Interviewer: The target is an N-acetyltransferase domain-containing protein from Bacteroidota; the sequence may be one domain of it.
Target sequence: MKEEFLTIPLVKNETDHQYEITIDGSKAFITYRENPAMITLLHTEVEPALQGNGASTAVIEKTLDAIEQSGKKLNPLCPLVVAYIKRHPEWKRIVTEQSKSLD
Starting binder, the first baseline: DNEAARRLAREAERLFRRFRRELARSDDRDAVVNRTHRRLTEIVRRFPDVPTRRQDGYYARMLRIIDQ

Predicted starting complex, target first:
């Protein structure tokens, strides 16, 4: 991710069920569903002010790191997350076996 | 046969036919994908009583269409 995003905190918003970052009042976020073993990532959205500046990459990278730190597995149903993992296949280490078989 | 599941299936199939047409004709593939995924998410949200495994199957099908 861009260096300017490294210090921006990821927030796990448990009310709205999304991982989010906020930059100058605008959000980039990934909605999720969760059970004790797994987090499913459903949809990524970047508010217009943040489009084209790398915010989607930043929220994806921070979210994948947070899921790994939680010890849970990832079920990636969001196209942007899937595309990111294809470019960075080392992240397959946290992907559930079911999602790996869909390659 | 659950009526909600049949309605979800009909709406998702219509969305996927549109998606394939838009992919074939668009110069901006990412925009088509993002727009279609938003529409799929909105559709699925209207059918909360359909089992999540079936809901997830439509997201997975969209991902397979993207890879075609």
């Amino acid at each position: 991710m861009k260096e300017e995003f490294l210090t921006i905190p990821l927030v796990k918003n448990e009310t709205d069920h999304q991982y989010e970052i906020t930059i100058d009042g605008s959000k980039a976020f990934i909605t999720y569903r969760e059970n004790p073993a797994m987090i499913t990532l459903l949809h990524t959205e970047v508010e217009p002010a943040l489009q084209g500046n790398g915010a989607s990459t930043a929220v994806i990278e921070k979210t994948l790191d947070a899921i790994e730190q939680s010890g849970k597995k990832l079920n990636p149903l969001c196209p942007l997350v899937v595309a990111y993992i294809k470019r960075h296949p080392e992240w397959k280490r946290i992907v559930t076996e079911q999602s790996k078989s869909l390659d | 046969d659950n009526e909600a599941a049949r309605r979800l299936a009909r709406e998702a199939e219509r969305l996927f036919r549109r998606f394939r047409r838009e992919l074939a004709r668009s110069d901006d593939r990412d925009a088509v994908v993002n727009r279609t995924h938003r529409r799929l998410t909105e559709i699925v949200r209207r059918f909360p009583d359909v089992p999540t495994r079936r809901q997830d199957g439509y997201y997975a099908r969209m991902l397979r269409i993207i890879d075609q």
The structures and the changes in binding discussed here are all computed by a model; none has been measured in the lab. The first edit is T41L, on the binder's helix 2. How does it fare?

Designer: T41L is predicted to boost binding, so it joins the baseline. Thr41 sits at the edge of the interface, only just within reach of the target's His43, which lies on a strand. Leu41 makes fuller contact with that same residue. A likely reason is that leucine offers more greasy surface than threonine.

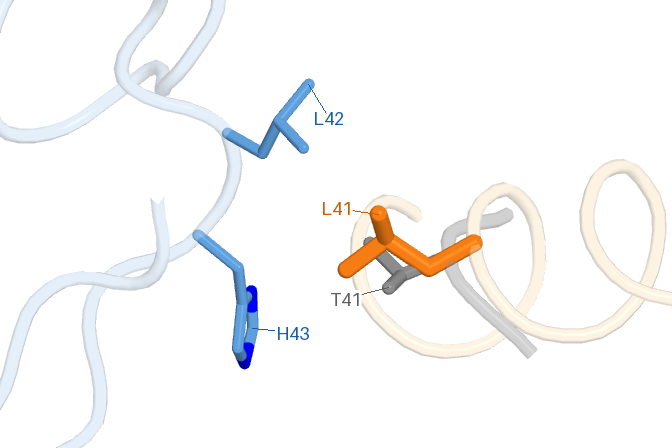
Close-up of T41L, with the old side chain in gray, the new one in orange and the target's Leu42 and His43 in blue. The close-ups each come from a single predicted structure, whose polar contacts are dashed; only those that persist from model to model count as bonds in the text.

Interviewer: Four positions earlier on the same helix is His37. What does H37M do?

Designer: It is predicted to leave binding about where it was, and the baseline keeps His37. That histidine hydrogen-bonds to His43 and to the backbone of Leu42 and Leu77 on the target, and also packs against His43 and Pro79. Met37 keeps only the Pro79 contact. Meanwhile the binder's Arg38 comes to rest on His43, and Leu41 reaches Thr31 and Leu42. Those new nonpolar contacts may offset the lost hydrogen bonds.

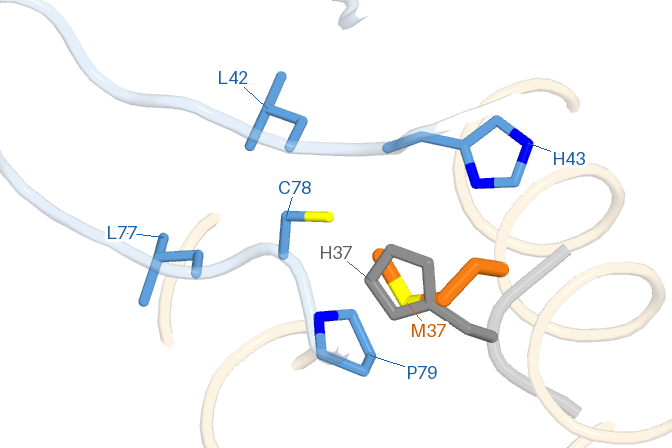
Close-up of H37M, with the target's Leu42, His43, Leu77, Cys78 and Pro79.

Interviewer: And D67Y, near the end of helix 3?

Designer: No real change in binding is predicted, so Asp67 stays. It forms a salt bridge with Lys86 on a target helix. Tyr67 gives up that charge pairing but lies against both Lys86 and Val82. One kind of contact seems to stand in for the other.

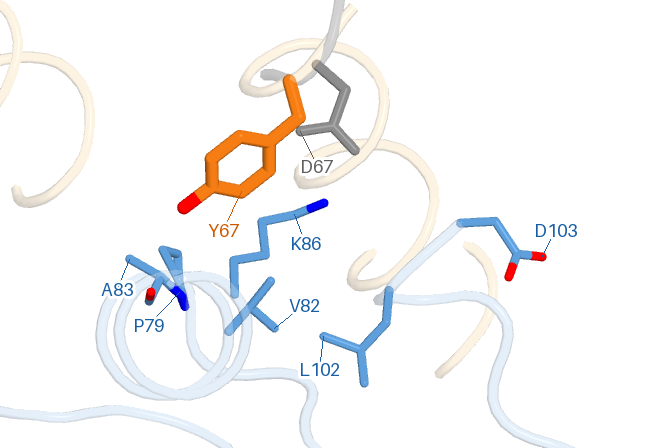
Close-up of D67Y, with the target's Pro79, Val82, Ala83, Lys86, Leu102 and Asp103.

Interviewer: Also on helix 3, L63Y puts an aromatic ring with a hydroxyl where there was a leucine. What is the result?

Designer: This edit is predicted to diminish binding, and the baseline is unchanged. Leu63 packs against the target's Leu77, Pro79 and Val82. Tyr63 touches all three and adds a hydrogen bond to the backbone of Leu77, so the local contacts look no poorer. The losses are on helix 2: His37 lets go of His43, and Arg38 loses its salt bridge with Glu45. Perhaps the bulkier side chain disturbs how the two helices sit together on the target.

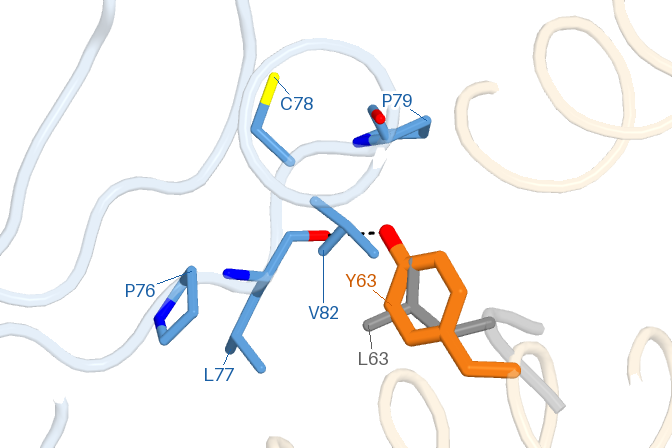
Close-up of L63Y, with the target's Pro76, Leu77, Cys78, Pro79 and Val82.

Interviewer: Back at position 37, what about H37I?

Designer: H37I is predicted to diminish binding, so His37 remains. Ile37 still packs on His43 and Pro79, but every hydrogen bond the histidine made is gone, because isoleucine's side chain is purely hydrocarbon. Leu41 picks up Leu42, which evidently doesn't compensate. Methionine lost the same hydrogen bonds at no predicted cost, so their absence can't be the whole story.

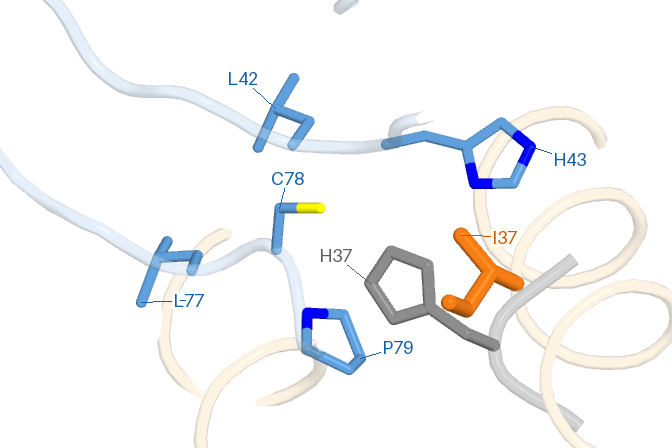
Close-up of H37I, with the target's Leu42, His43, Leu77, Cys78 and Pro79.

Interviewer: The following variant carries two edits, V33F/Y59F, one on each helix. How does the pair do?

Designer: Together they are predicted to diminish binding severely, and neither is kept. Yet the direct contacts survive: Phe33 still meets Pro79, as Val33 does, and Phe59 still covers Leu42 and Leu77, as Tyr59 does. Leu41 even gains Leu42, while Ile66 loses Pro79. That is too little to explain so large a drop. Since the edits came together, the blame can't be assigned to the larger side chain at 33 or the missing hydroxyl at 59.

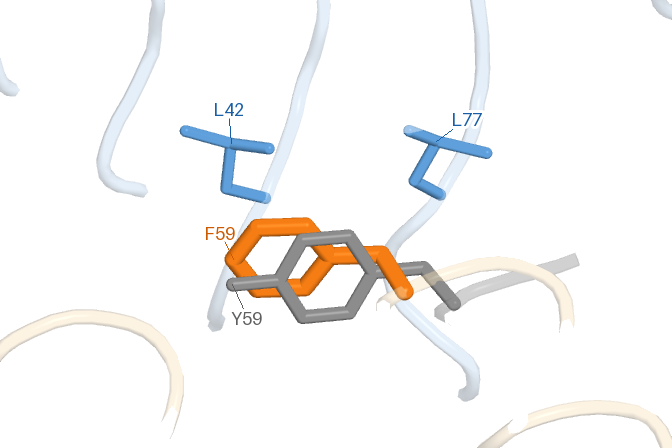
Close-up of Y59F from the V33F/Y59F variant, with the target's Leu42 and Leu77.

Interviewer: Position 41 now holds leucine. What happens with L41R?

Designer: It is predicted to diminish binding, and Leu41 stays. Arg41 still packs on His43, so the contact itself isn't lost. What changes is its character: a charged side chain replaces a greasy one, which is probably a poorer match for this spot.

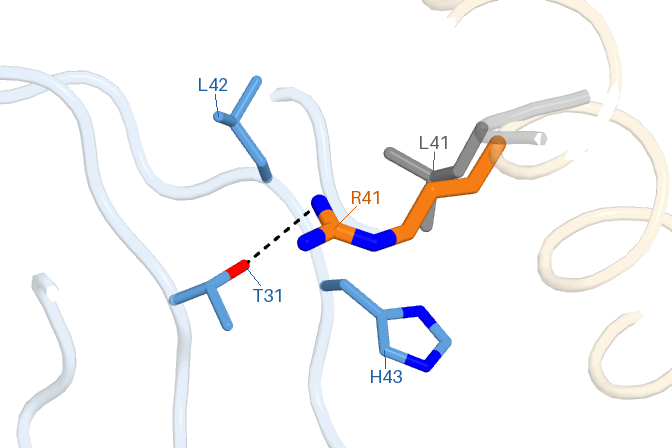
Close-up of L41R, with the target's Thr31, Leu42 and His43.

Interviewer: D56E keeps the negative charge and adds length. Does the interface accept it?

Designer: No, binding is predicted to diminish sharply, and Asp56 is retained. Asp56 pairs with the target's Arg33 and packs on Leu77. Glu56 is modelled doing both, and neighbouring Gln55 even gains a hydrogen bond to Arg33. So the contacts don't account for the result. With the charge the same, the extra length is the obvious suspect, but that is only an inference.

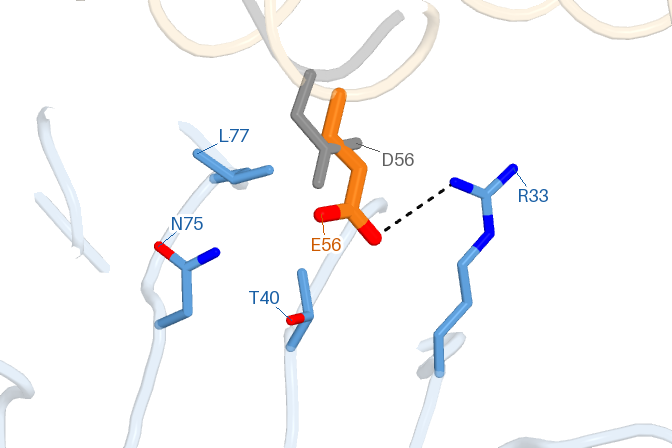
Close-up of D56E, with the target's Arg33, Thr40, Asn75 and Leu77.

Interviewer: Y59K swaps an aromatic side chain for a charged, flexible one. What does that do?

Designer: Binding is predicted to diminish severely, so Tyr59 stays. The tyrosine packs on Leu42 and Leu77. Lys59 has only a hydrogen bond to the backbone of Leu77, and the whole binder shifts on the target. Val33 trades Pro79 for Leu80, Asp56 loses its salt bridge with Arg33, and His37 loses its hydrogen bond to the backbone of Leu42. Lysine probably can't replace the tyrosine's broad, mostly nonpolar surface.

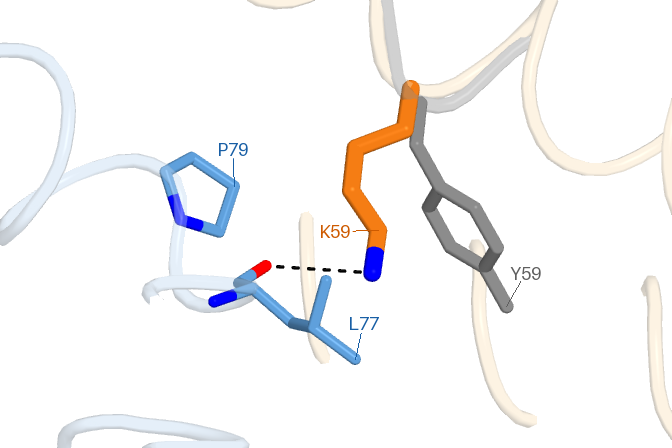
Close-up of Y59K, the old binder laid onto the new pose, with the target's Leu77 and Pro79.

Interviewer: Right beside it is Ala60. What is the effect of A60R?

Designer: A60R is predicted to boost binding, and it enters the baseline alongside T41L. The contacts say little about why. Ala60 only grazes Leu77, and Arg60 only grazes Leu77 and Asn75. A longer side chain has more reach at this edge, but nothing firm is seen forming in this model.

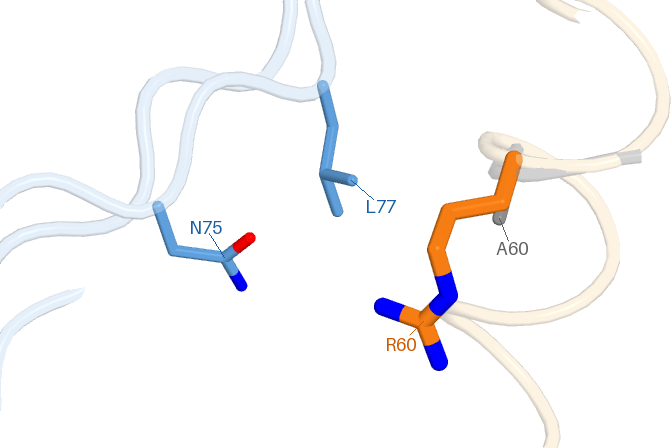
Close-up of A60R, with the target's Asn75 and Leu77.

Interviewer: With both edits in place, Y59N tests a small polar side chain at 59. How does it compare?

Designer: It is predicted to diminish binding by a wide margin, and the baseline holds. Asn59 still touches Leu77 but no longer Leu42, and His37 loses its hydrogen bond to the backbone of Leu77. As with lysine, a likely cause is the loss of the large aromatic surface.

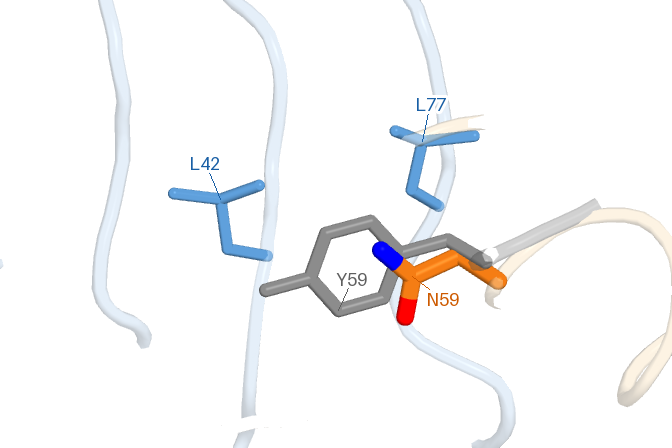
Close-up of Y59N, with the target's Leu42 and Leu77.

Interviewer: Two neighbours on helix 2 change at once in H37L/R38Q. What comes of it?

Designer: The pair is predicted to diminish binding, so both original residues stay. Leu37 packs on His43 and Pro79 but makes none of the histidine's hydrogen bonds. Gln38 replaces the salt bridge to Glu45 with a hydrogen bond, having no charge to offer. Val33 also loses Pro79. Fewer polar links may be part of the reason, though the variant can't show which edit matters more.

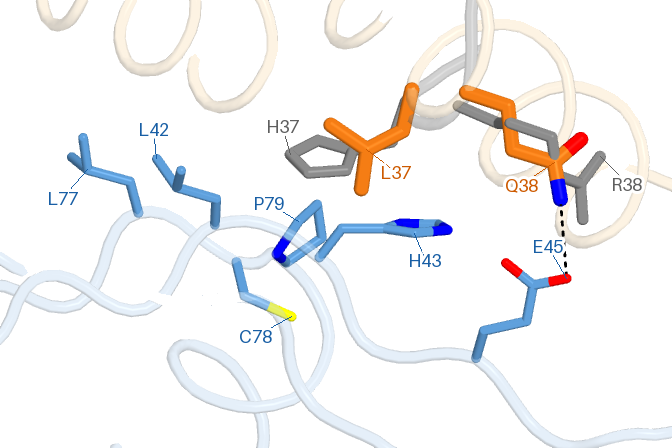
Close-up of H37L/R38Q, with the target's Leu42, His43, Glu45, Leu77, Cys78 and Pro79.

Interviewer: R38L changes position 38 alone. Does losing the charge matter there?

Designer: Not noticeably: binding is predicted to stay about the same, and the baseline keeps Arg38. Leu38 gives up the salt bridge with Glu45 and packs on His43 instead. His37 loses its hydrogen bonds to His43 and to the backbone of Leu77, while Met62 gains Pro79. New nonpolar contact may balance the lost polar ones, so the salt bridge looks helpful at most, not essential.

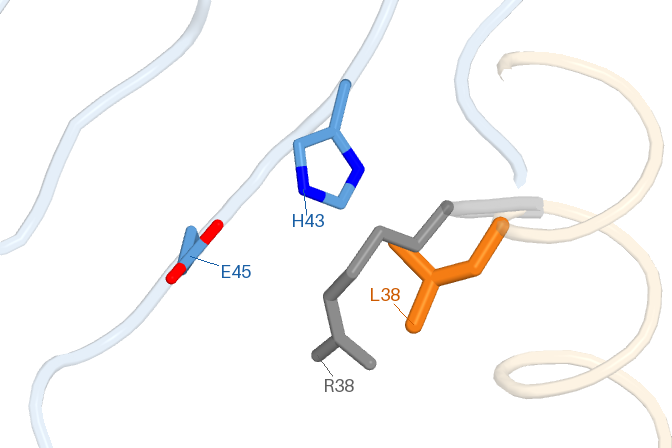
Close-up of R38L, with the target's His43 and Glu45.

Interviewer: H37Y/R60A puts a tyrosine at 37 and returns position 60 to its starting alanine. What is the outcome?

Designer: That combination is predicted to diminish binding strongly, and the baseline keeps His37 and Arg60. Tyr37 packs on His43 and Pro79 and hydrogen-bonds to the backbone of Leu77, but the links to His43 and to the backbone of Leu42 are gone. Ala60 is back to grazing Leu77. Undoing A60R may contribute, as might tyrosine's bulk; the two effects can't be separated.

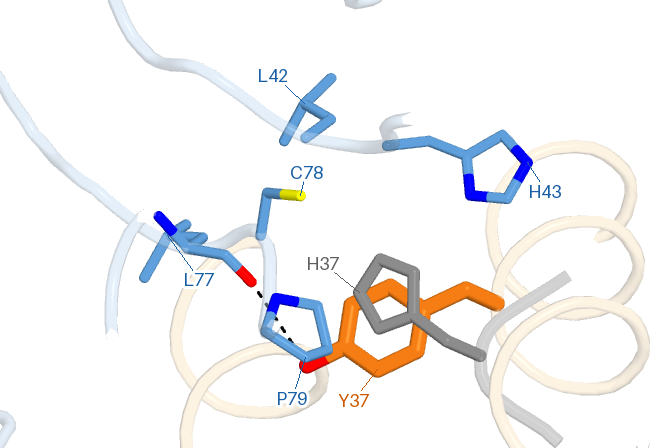
Close-up of H37Y from the H37Y/R60A variant, with the target's Leu42, His43, Leu77, Cys78 and Pro79.

Interviewer: H37N/R54E pairs a smaller polar residue at 37 with a charge reversal on helix 3. What does it do?

Designer: The pair is predicted to boost binding, and both edits join the baseline. Asn37 keeps the hydrogen bonds to His43 and to the backbone of Leu42, along with packing on His43 and Pro79; it gives up only the one to the backbone of Leu77. Position 54 has no steady contact with the target before or after. Elsewhere, Leu41 reaches Thr31, Arg60 settles on Leu77, and Met62 meets Pro79. Asparagine may suit the spot by being compact yet polar, but the credit can't be divided between the edits.

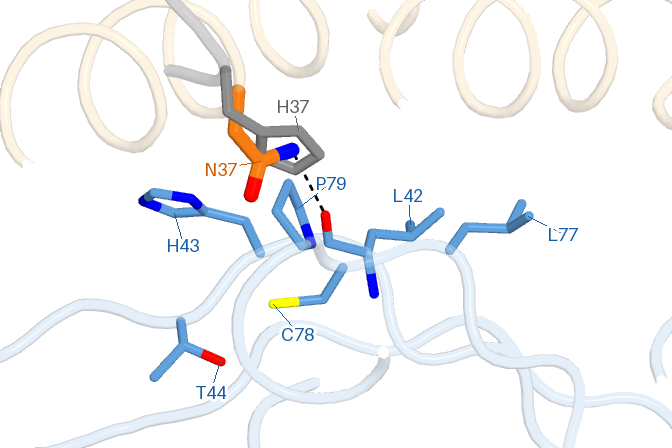
Close-up of H37N from the H37N/R54E variant, with the target's Leu42, His43, Thr44, Leu77, Cys78 and Pro79.

Interviewer: D67Y comes up again, now on this updated baseline. Is the answer different?

Designer: It isn't: predicted binding again barely moves, and Asp67 stays. The exchange is the same as before, with the salt bridge to Lys86 giving way to packing on Val82 and Lys86.

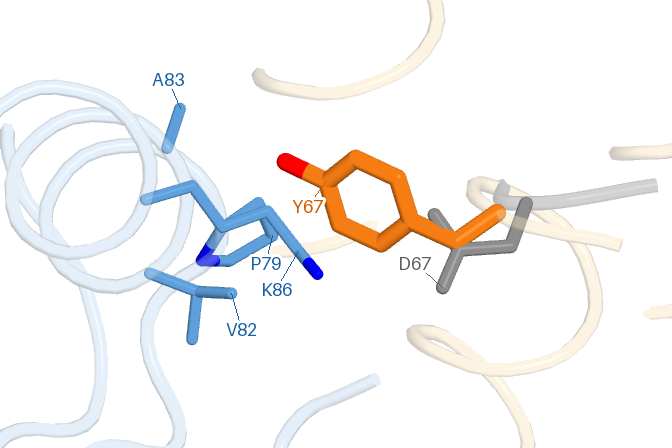
Close-up of D67Y on the updated baseline, with the target's Pro79, Val82, Ala83 and Lys86.

Interviewer: What about L63F, an aromatic ring at 63 without the hydroxyl?

Designer: L63F is predicted to diminish binding, so Leu63 stays. Phe63 keeps Leu77, Pro79 and Val82 and adds Cys78, yet Arg38 loses its salt bridge with Glu45 and Ile66 loses Pro79. Tyrosine showed the same pattern of good local contact and losses elsewhere, which suggests an aromatic ring is too bulky here.

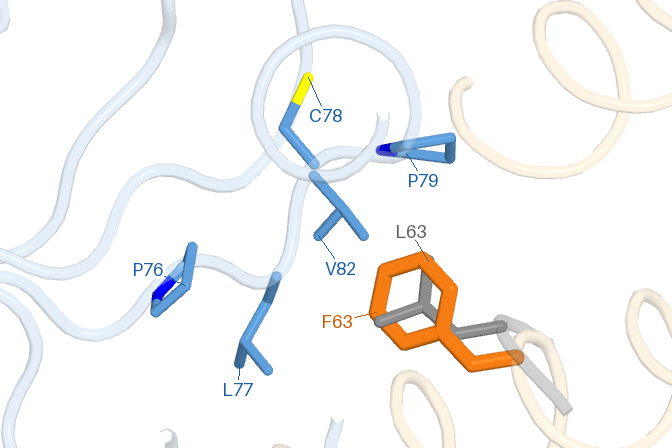
Close-up of L63F, with the target's Pro76, Leu77, Cys78, Pro79 and Val82.

Interviewer: And D67E, which lengthens the acid at 67?

Designer: Predicted binding is essentially unchanged, and the baseline stands. Glu67 makes the same salt bridge with Lys86, as expected from its matching charge.

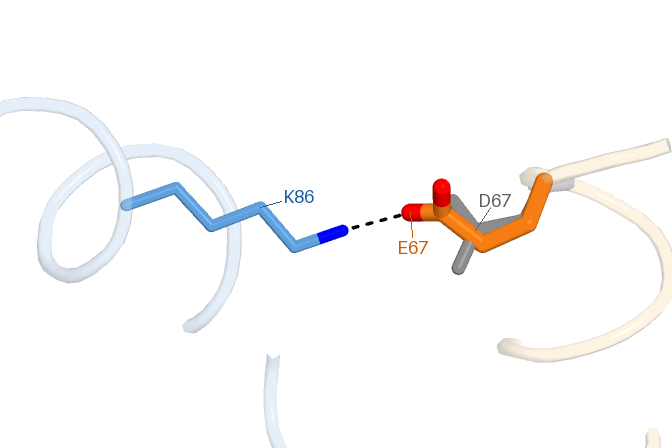
Close-up of D67E, with the target's Lys86.

Interviewer: Which design comes out best overall, then?

Designer: The one carrying T41L, A60R, H37N and R54E. Its predicted binding is far better than the starting design's, and its modelled interface is confident. In it, Leu41 packs on Thr31, Leu42 and His43, and Arg60 on Leu77 and Leu102.
Best design: DNEAARRLAREAERLFRRFRRELARSDDRDAVVNRTNRRLLEIVRRFPDVPTREQDGYYRRMLRIIDQ

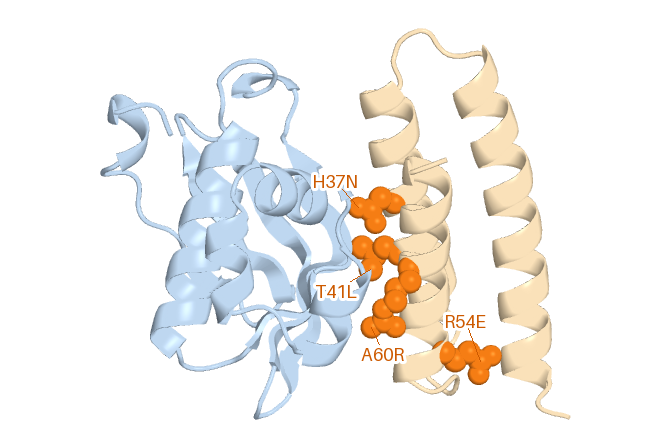
The whole modelled complex, target in pale blue and binder in pale orange, with the side chains that differ from the start as orange spheres.

Interviewer: What does this target want from a binder?

Designer: The predictions favor a greasy core with polar contacts around it. At the centre, Tyr59 covers Leu42 and Leu77; lysine and asparagine both fail badly there, and phenylalanine was tried only alongside V33F, so the hydroxyl's role stays open. Leu63 should remain a leucine, since both aromatic replacements cost predicted binding. Position 41 favors a nonpolar side chain against His43, not threonine or arginine.

Asp56, facing Arg33, should keep both its charge and its short length. Position 37 favors a compact polar residue that can hydrogen-bond to His43 and to the backbone of Leu42. Asparagine's gain came together with R54E, however, and methionine matched histidine, so that preference is tentative. Isoleucine did worse there; leucine and tyrosine also appeared in weaker variants, but each with a second edit.

Arginine at 60 is favored over alanine, for reasons the contacts only partly show. Positions 38 and 67 are more forgiving: leucine in place of Arg38, and tyrosine or glutamate in place of Asp67, change little. What to avoid is polar or charged replacements at 41 and 59, extra bulk at 63 and extra length at 56. A new side chain can keep its own contacts and still weaken the predicted interface as a whole.